# Variants of a nanobody designed against a CarD family regulator

The starting design was a 119-residue nanobody, modelled against a helix and the following loop near the C-terminus of its target, a bacterial CarD family transcriptional regulator.

Target: MKFKKGETVIYPQHGACVVKGIKKMEAFGEKHDYLILETVINEMTLKVPVAKAEEVGVRPPVSADELEDLVSVLAKPDPRVPSNWSRRFKNHQEKLKSGDVYQVAEVVRNLAARNRDASLSAAERTMYERARVNLISEISPALKVSADEAEAYLDAALAQGVLKPTDDA

Starting nanobody: EVQLVESGGGLVQPGRSLTLSCAASGFTVQLYPMGWYRQAPGKQRELVAAIVLDKTVYADSVKGRFTISRDNAKNSIYLQMNSLRPEDTALYYCARINARSRSQDDHYWGQGTQVTVSS

Folding the sequences together gives this model.
């Protein structure tokens, strides 16, 4: 996988990062190339051995085709989640840990549905907002739009699952 | 300064057609859920049609007769209304839909354009 300075990559659980460069660094008596990343969310510097980058899940932002699939996940109507708070929270944590953008989207979709009911606990609200920022950071480079425009796109995708003008409600 | 300006309403005979237009400013219509709502006398405002990214949604009462469309170059949405019936008589509103809220009060609304279908 090639890395260019200024390019956006995804590092699971950290979200979108900007490649700051590659630097040779010594670890355990040997020099290795390290990928220097800065997270978009809080500008934290991450140093990842280039040889381990794919293993830890560093990847490009989603493609246009992958974004279409992502929208389908976000737009799924009436998502089912466990009613038990602890089970629901644990399931969502596991999905967020997976590094899989589609599982992150499931968490955002499920919590967006609950948020419309005003049912989010404080911990769930924190999880929801972090997961949204994660997705927005992937959507923005995929569409080459600003973060605000990416948020509008995310919310439009979520809206596809709830806009059902039927007489039966 | 989000603004929505509807036009194209009027009095038409049953069975005829009418096209409503909504010119938007202050935002890009392509990126937001957009819709047409209507409010008949004594009734609540109801969603008629919505366009969300590449998807459209219609109320059952208008499926096959009404078509929502978007022109990104003109930053506008339209509602083509065919085979109009007296029960389509209503004040029609353009809206930017706030999908993060259940309340229609959180949408951005135009001032509305009257459509009257009568002999």
């Amino acid at each position: 996988m090639k890395f260019k300075k200024g390019e956006t990559v995804i590092y699971p659980q950290h979200g979108a990062c900007v490649v700051k460069g590659i630097k040779k660094m010594e670890a355990f008596g040997e020099k290795h190339d390290y990928l220097i990343l800065e997270t978009v969310i809080n500008e934290m510097t991450l140093k990842v051995p280039v040889a381990k980058a794919e293993e830890v899940g560093v990847r490009p932002p989603v493609s246009a085709d992958e974004l279409e699939d992502l929208v389908s996940v976000l737009a799924k109507p009436d998502p089912r989640v466990p009613s038990n708070w602890s089970r629901r929270f644990k399931n969502h944590q596991e999905k967020l840990k997976s590094g899989d953008v589609y599982q992150v989207a499931e968490v955002v979709r499920n919590l967006a549905a609950r948020n419309r009911d005003a049912s989010l606990s404080a911990a769930e609200r924190t999880m929801y907002e972090r997961a949204r920022v994660n997705l927005i950071s992937e959507i923005s480079p995929a569409l080459k739009v600003s973060a605000d425009e990416a948020e509008a796109y995310l919310d439009a995708a979520l809206a596809q699952g709830v806009l059902k003008p039927t007489d039966d409600a | 300064e989000v603004q929505l300006v509807e036009s194209g309403g009027g009095l038409v005979q049953p069975g005829r057609s009418l096209t409503l237009s909504c010119a938007a400013s202050g935002f890009t219509v392509q990126l937001y859920p957009m819709g047409w709502y209507r409010q008949a006398p004594g009734k609540q405002r109801e969603l008629v049609a919505a366009i969300v990214l590449d998807k459209t949604v219609y109320a059952d009462s208008v499926k096959g007769r009404f078509t929502i469309s978007r022109d990104n170059a003109k930053n506008s949405i339209y509602l083509q209304m065919n085979s109009l019936r007296p029960e389509d008589t209503a004040l029609y509103y353009c809206a930017r839909i706030n999908a993060r809220s259940r309340s229609q009060d959180d949408h951005y609304w135009g001032q509305g354009t009257q459509v009257t279908v009568s002999s």

Residues are numbered sequentially along each chain, not by an antibody scheme. CDR1 lay along the target helix from Glu149 to Ala159, while CDR2 covered target Tyr153, Ala156, Ala157 and Gln160 and joined framework Leu47 against target Pro165. CDR3 reached target Leu163 and several charged residues, including Arg116, Asp117 and Glu151.

All structures and binding outcomes here were computed rather than measured. Each step made replacements in the best nanobody so far, termed the template, and was compared with it.

## 1. p.Pro33Met

Pro33 in CDR1 rested on target Ala156 and Ala159. With methionine, predicted binding was essentially unchanged, and the template was kept. Met33 reached target Leu163 instead, but the hydrogen bond from the binder's Val52 backbone to target Gln160 disappeared, so gains and losses may have cancelled.

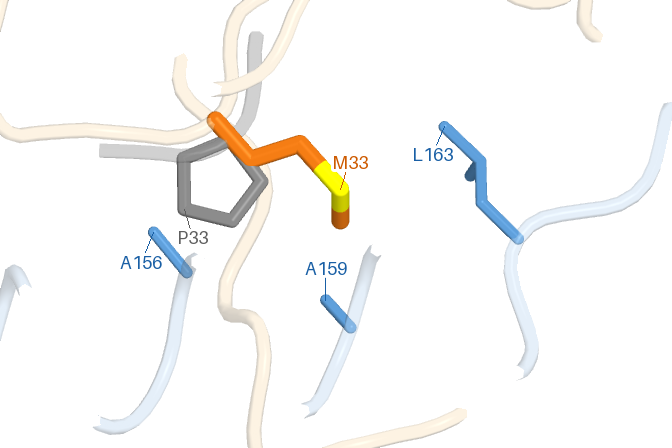
Close-up of p.Pro33Met, with the old side chain gray, the new one orange, and target Ala156, Ala159 and Leu163 blue. Throughout, dashed lines are the polar contacts of just the one model drawn; a bond that most other predictions lack is treated as absent in the text.

## 2. p.Arg102Pro

Arg102 in CDR3 lay against target Arg116, hydrogen-bonded to its backbone and formed a salt bridge with target Asp117. The replacement was predicted to be neutral and was not retained. Proline made no lasting contact, suggesting that these interactions contributed little overall.

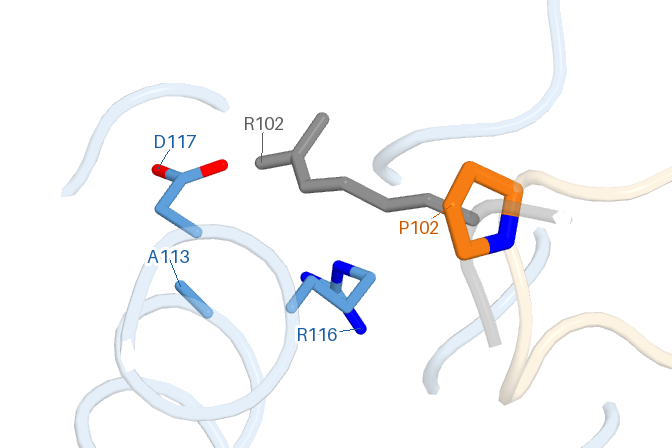
The p.Arg102Pro replacement beside target Ala113, Arg116 and Asp117.

## 3. p.Leu53Val

Leu53 in CDR2 sat against target Tyr153, Ala156 and Ala157. The valine variant came out far behind in the prediction. It could not be placed reliably on the target, so its contacts were unknown; the shorter side chain plausibly failed to fill this hydrophobic patch.

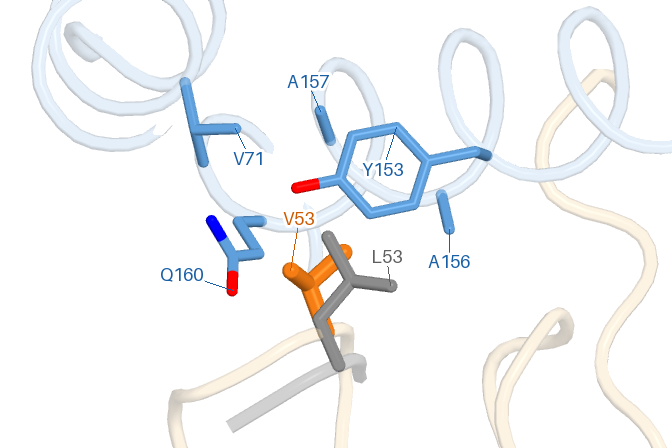
The p.Leu53Val replacement with target Tyr153, Ala156 and Ala157.

## 4. p.Arg102Thr

Threonine replaced the arginine that engaged target Arg116 and Asp117. Predicted binding stayed about the same, as did the choice of template. Like proline, Thr102 held no persistent contact, again implying that the arginine was dispensable.

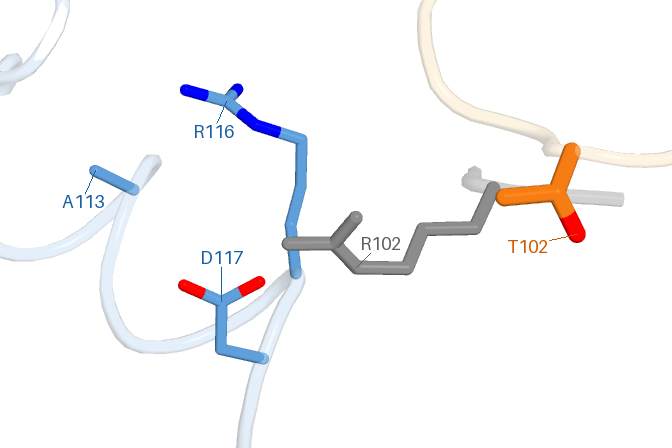
The p.Arg102Thr replacement near target Ala113, Arg116 and Asp117.

## 5. p.Leu31Phe

Leu31 in CDR1 contacted target Glu149. Phenylalanine improved predicted binding, and this variant became the template. The ring kept that contact and added target Val145 and Tyr153, probably burying more nonpolar surface than leucine could.

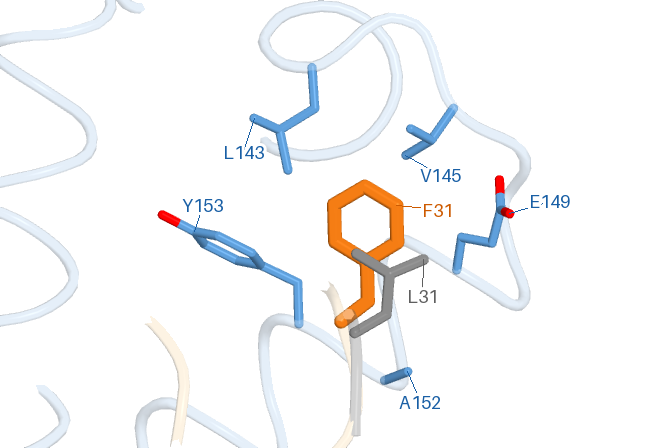
The p.Leu31Phe replacement among target Val145, Glu149 and Tyr153.

## 6. p.Arg102Thr

In the Phe31 template, Arg102 still bonded to target Asp117 and the Arg116 backbone. Threonine was again predicted to be neutral and was set aside. It only grazed Arg116; exposed polar pairs often yield little because water competes for both partners, which may have applied here.

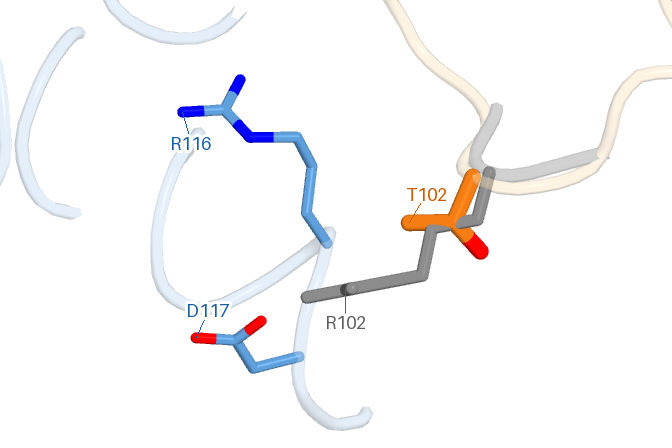
The p.Arg102Thr replacement with target Arg116 and Asp117.

## 7. p.Phe31His

The binder's Phe31 lay against target Val145, Glu149 and Tyr153. Histidine gave a poorer predicted binder, so phenylalanine stayed. His31 merely brushed these residues and their neighbours, suggesting that a smaller, more polar ring suited this largely nonpolar surface less well.

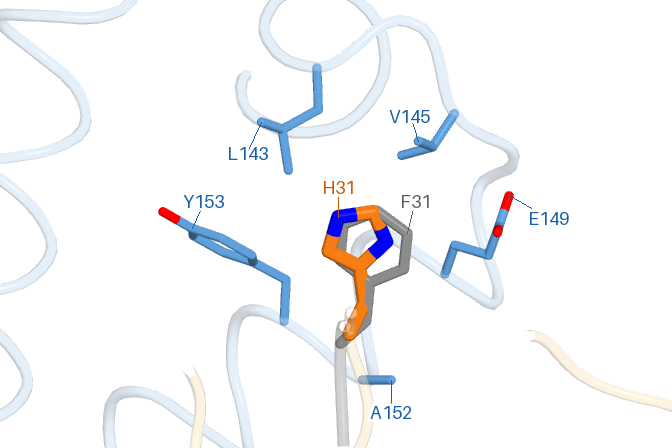
The p.Phe31His replacement beside target Val145, Glu149 and Tyr153.

## 8. p.Leu53Phe

In this template, Leu53 touched target Val71 as well as Tyr153, Ala156 and Ala157. Phenylalanine was predicted to be deleterious. It kept those partners and added target Gln160, but the binder's Val52 lost its backbone hydrogen bond to that glutamine. The extra bulk may have displaced CDR2.

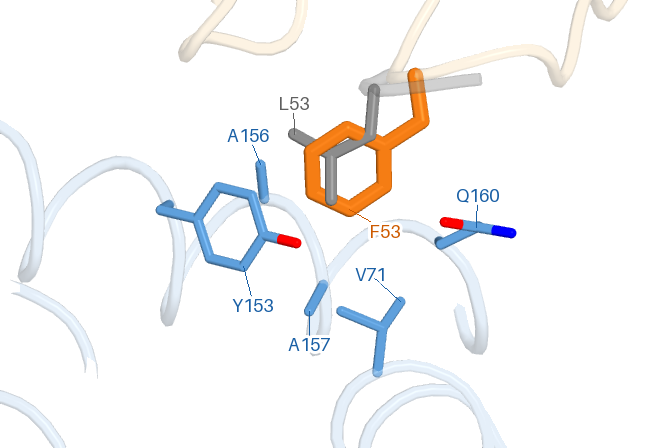
The p.Leu53Phe replacement among target Val71, Tyr153, Ala156, Ala157 and Gln160.

## 9. p.Thr28Ile/p.Tyr58Arg

Thr28 in CDR1 hydrogen-bonded to target Glu149, while Tyr58 in CDR2 skimmed target Pro165. Together the replacements reduced predicted binding. Ile28, whose side chain cannot hydrogen-bond, scarcely met Glu149, and Arg58 found no stable partner. The lost bond was a plausible cause, but neither replacement was tested alone.

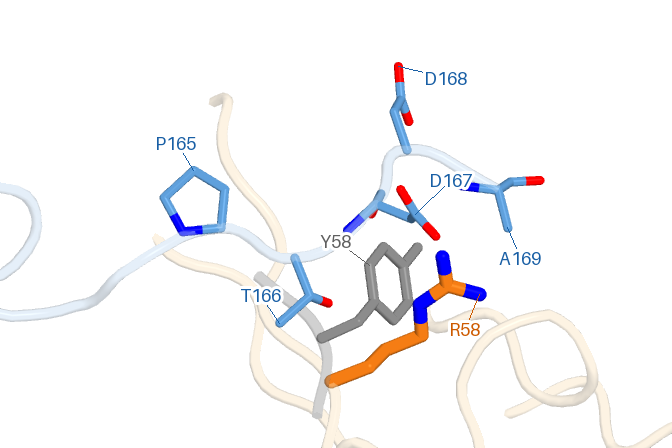
The p.Tyr58Arg replacement with target residues Pro165 to Ala169.

## 10. p.Pro33Tyr/p.Leu53Trp

The binder's Pro33 and Leu53 shared target Ala156, with Leu53 also meeting target Val71, Tyr153 and Ala157. This pair came out behind in the prediction. Tyr33 shifted to target Ala159 and Leu163, Trp53 kept only Tyr153, and the binder's Val52 lost its backbone hydrogen bond. The large rings probably crowded the helix, although their effects could not be separated.

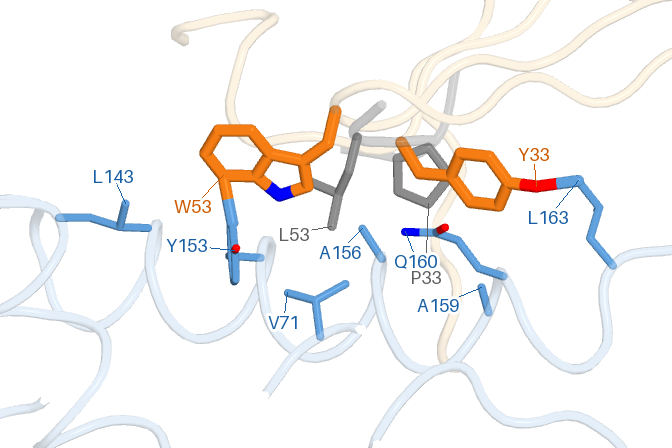
The p.Pro33Tyr/p.Leu53Trp pair with target Tyr153, Ala156, Ala159 and Leu163.

## 11. p.Lys55Thr

Lys55 in CDR2 leaned on target Gln160. Predicted binding was reduced with threonine, and lysine was kept. Thr55 formed a hydrogen bond to Gln160, which perhaps did not repay the lost packing of the long lysine chain. CDR3 contacts also shifted, leaving the cause uncertain.

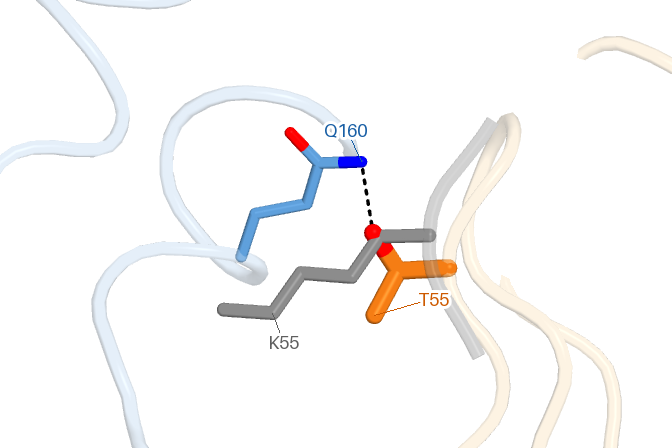
The p.Lys55Thr replacement next to target Gln160.

## 12. p.Ala59Gly

Ala59 in CDR2 made only glancing contact with target Pro165. Glycine left predicted binding about the same and was not adopted. The contact faded, suggesting that the methyl group had added little.

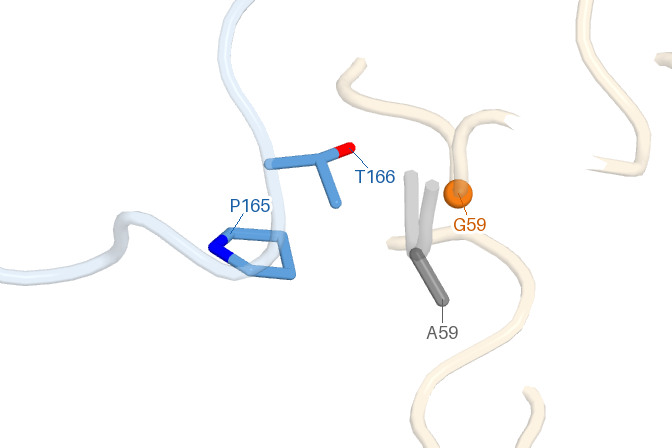
The p.Ala59Gly replacement near target Pro165 and Thr166.

## 13. p.Ser103Asn

Ser103 in CDR3 had no regular partner on the target. The variant came out level in the prediction, and the template stood. Asn103 was equally unengaged, and a new approach of the binder's Glu46 to the like-charged target Asp168 carried no evident cost.

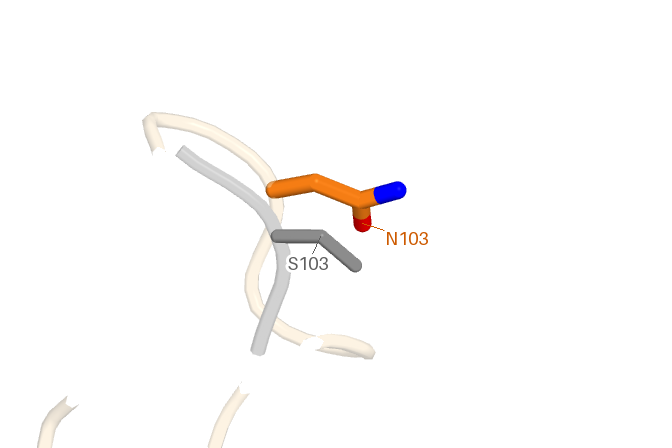
The p.Ser103Asn replacement, with no target residue close enough to be drawn.

## 14. p.Pro33Val

The template's Pro33 rested on target Ala156. Valine was predicted to be beneficial and was carried forward with Phe31. Val33 touched the same alanine, while the binder's Phe31 lost target Tyr153 and its Asp60 gained target Asp167. In CDR3, Ala99 moved from target Ala159 to Asp155, and Arg100 switched its salt bridge from target Asp155 to Glu129. Similar CDR3 shifts had accompanied poorer variants, so the contacts did not clearly explain the gain. Valine may have relaxed proline's backbone constraint without the bulk of methionine or tyrosine.

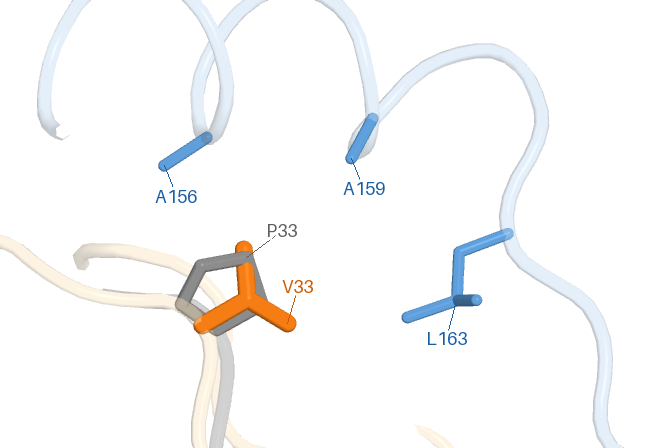
The p.Pro33Val replacement beside target Ala156, Ala159 and Leu163.

## 15. p.Thr28Arg/p.Arg102Leu

The binder's Thr28 hydrogen-bonded to target Glu149, and its Arg102 engaged target Arg116 and Asp117. The double variant was a better predicted binder and became the template. Arg28 formed a salt bridge with Glu149, while Leu102 lightly touched target Arg116, Val162 and Leu163. The new charge pair may have helped, but neither replacement was isolated, so the gain belonged to the two together.

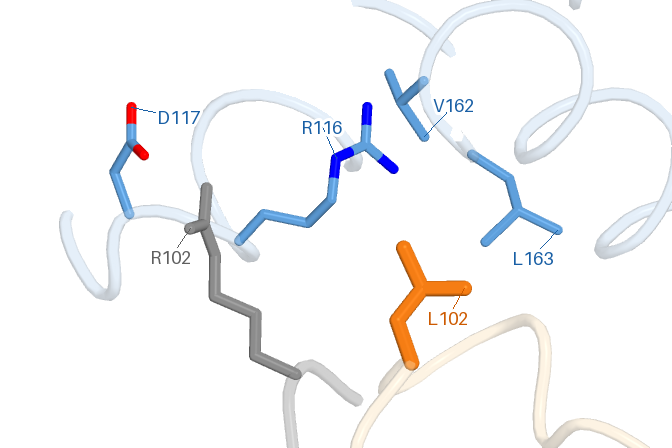
The p.Arg102Leu replacement with target Arg116, Asp117, Val162 and Leu163.

## 16. p.Asp54Glu

Asp54 in CDR2 hydrogen-bonded to target Gln160. Predicted binding was effectively unchanged by glutamate, so aspartate remained. The longer side chain kept only marginal contact with Gln160, implying that this bond was not essential.

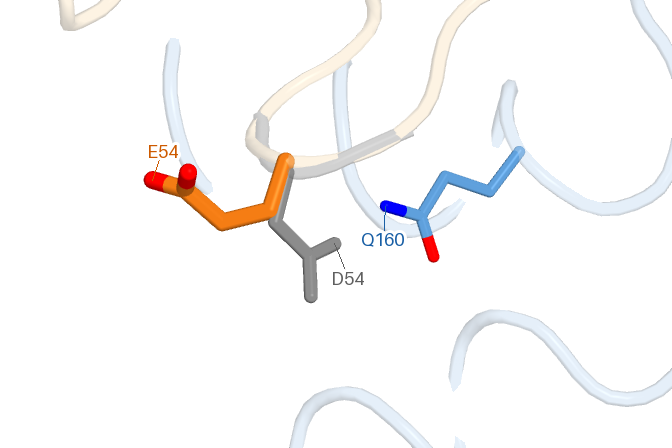
The p.Asp54Glu replacement next to target Gln160.

## 17. p.Asp106Asn

Asp106 in CDR3 made no sustained contact with the target. Asparagine was predicted to be neutral and was not taken up. It also stayed clear of the target, so the charge here probably mattered little.

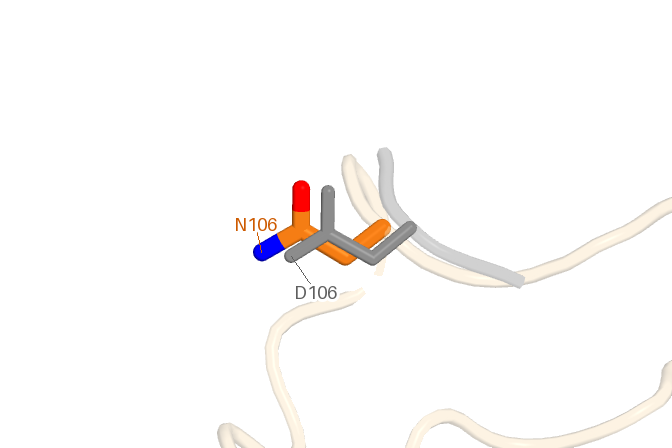
The p.Asp106Asn replacement, with no target residue near enough to show.

## The final design and what the target favored

The best design carried p.Thr28Arg/p.Leu31Phe/p.Pro33Val/p.Arg102Leu. It came out far ahead of the start in the prediction, with a confidently modelled interface.

Final nanobody: EVQLVESGGGLVQPGRSLTLSCAASGFRVQFYVMGWYRQAPGKQRELVAAIVLDKTVYADSVKGRFTISRDNAKNSIYLQMNSLRPEDTALYYCARINARSLSQDDHYWGQGTQVTVSS

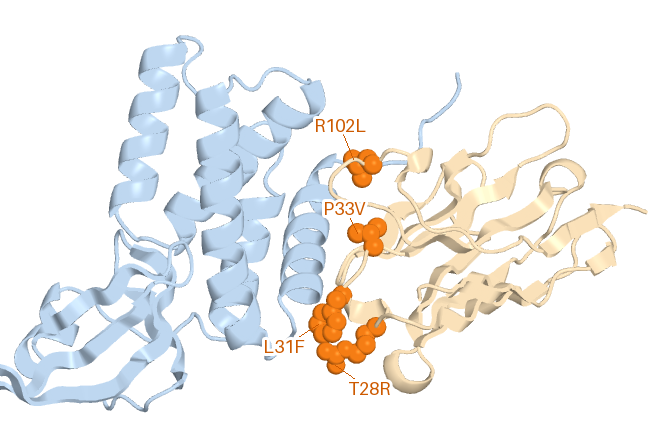
The final complex, with the target pale blue, the binder pale orange, and side chains that differ from the start as orange spheres.

The predictions favored a close fit of CDR1 and CDR2 to the target helix from Glu149 to Gln160. On the binder, this meant leucine at 53 against target Tyr153, Ala156 and Ala157, compact valine at 33 over Ala156, and a nonpolar phenylalanine ring at 31 beside target Val145 and Glu149. Arginine at 28, paired with Glu149, was favored in combination with leucine at 102. The binder's Val52 backbone and long Lys55 side chain held target Gln160. Its Leu47 and Val57 covered target Pro165, and its Arg100 paired with target Glu129 and Glu151, although these three positions were never varied.

The predictions disfavored a smaller or bulkier residue at binder position 53, a polar ring at 31, threonine at 55, large aromatics at 33 and 53 together, and Ile28 combined with Arg58. Binder positions 54, 59, 102, 103 and 106 tolerated the single replacements tried. Overall, the predictions rewarded well-sized hydrophobic side chains on the helix more consistently than added polar contacts.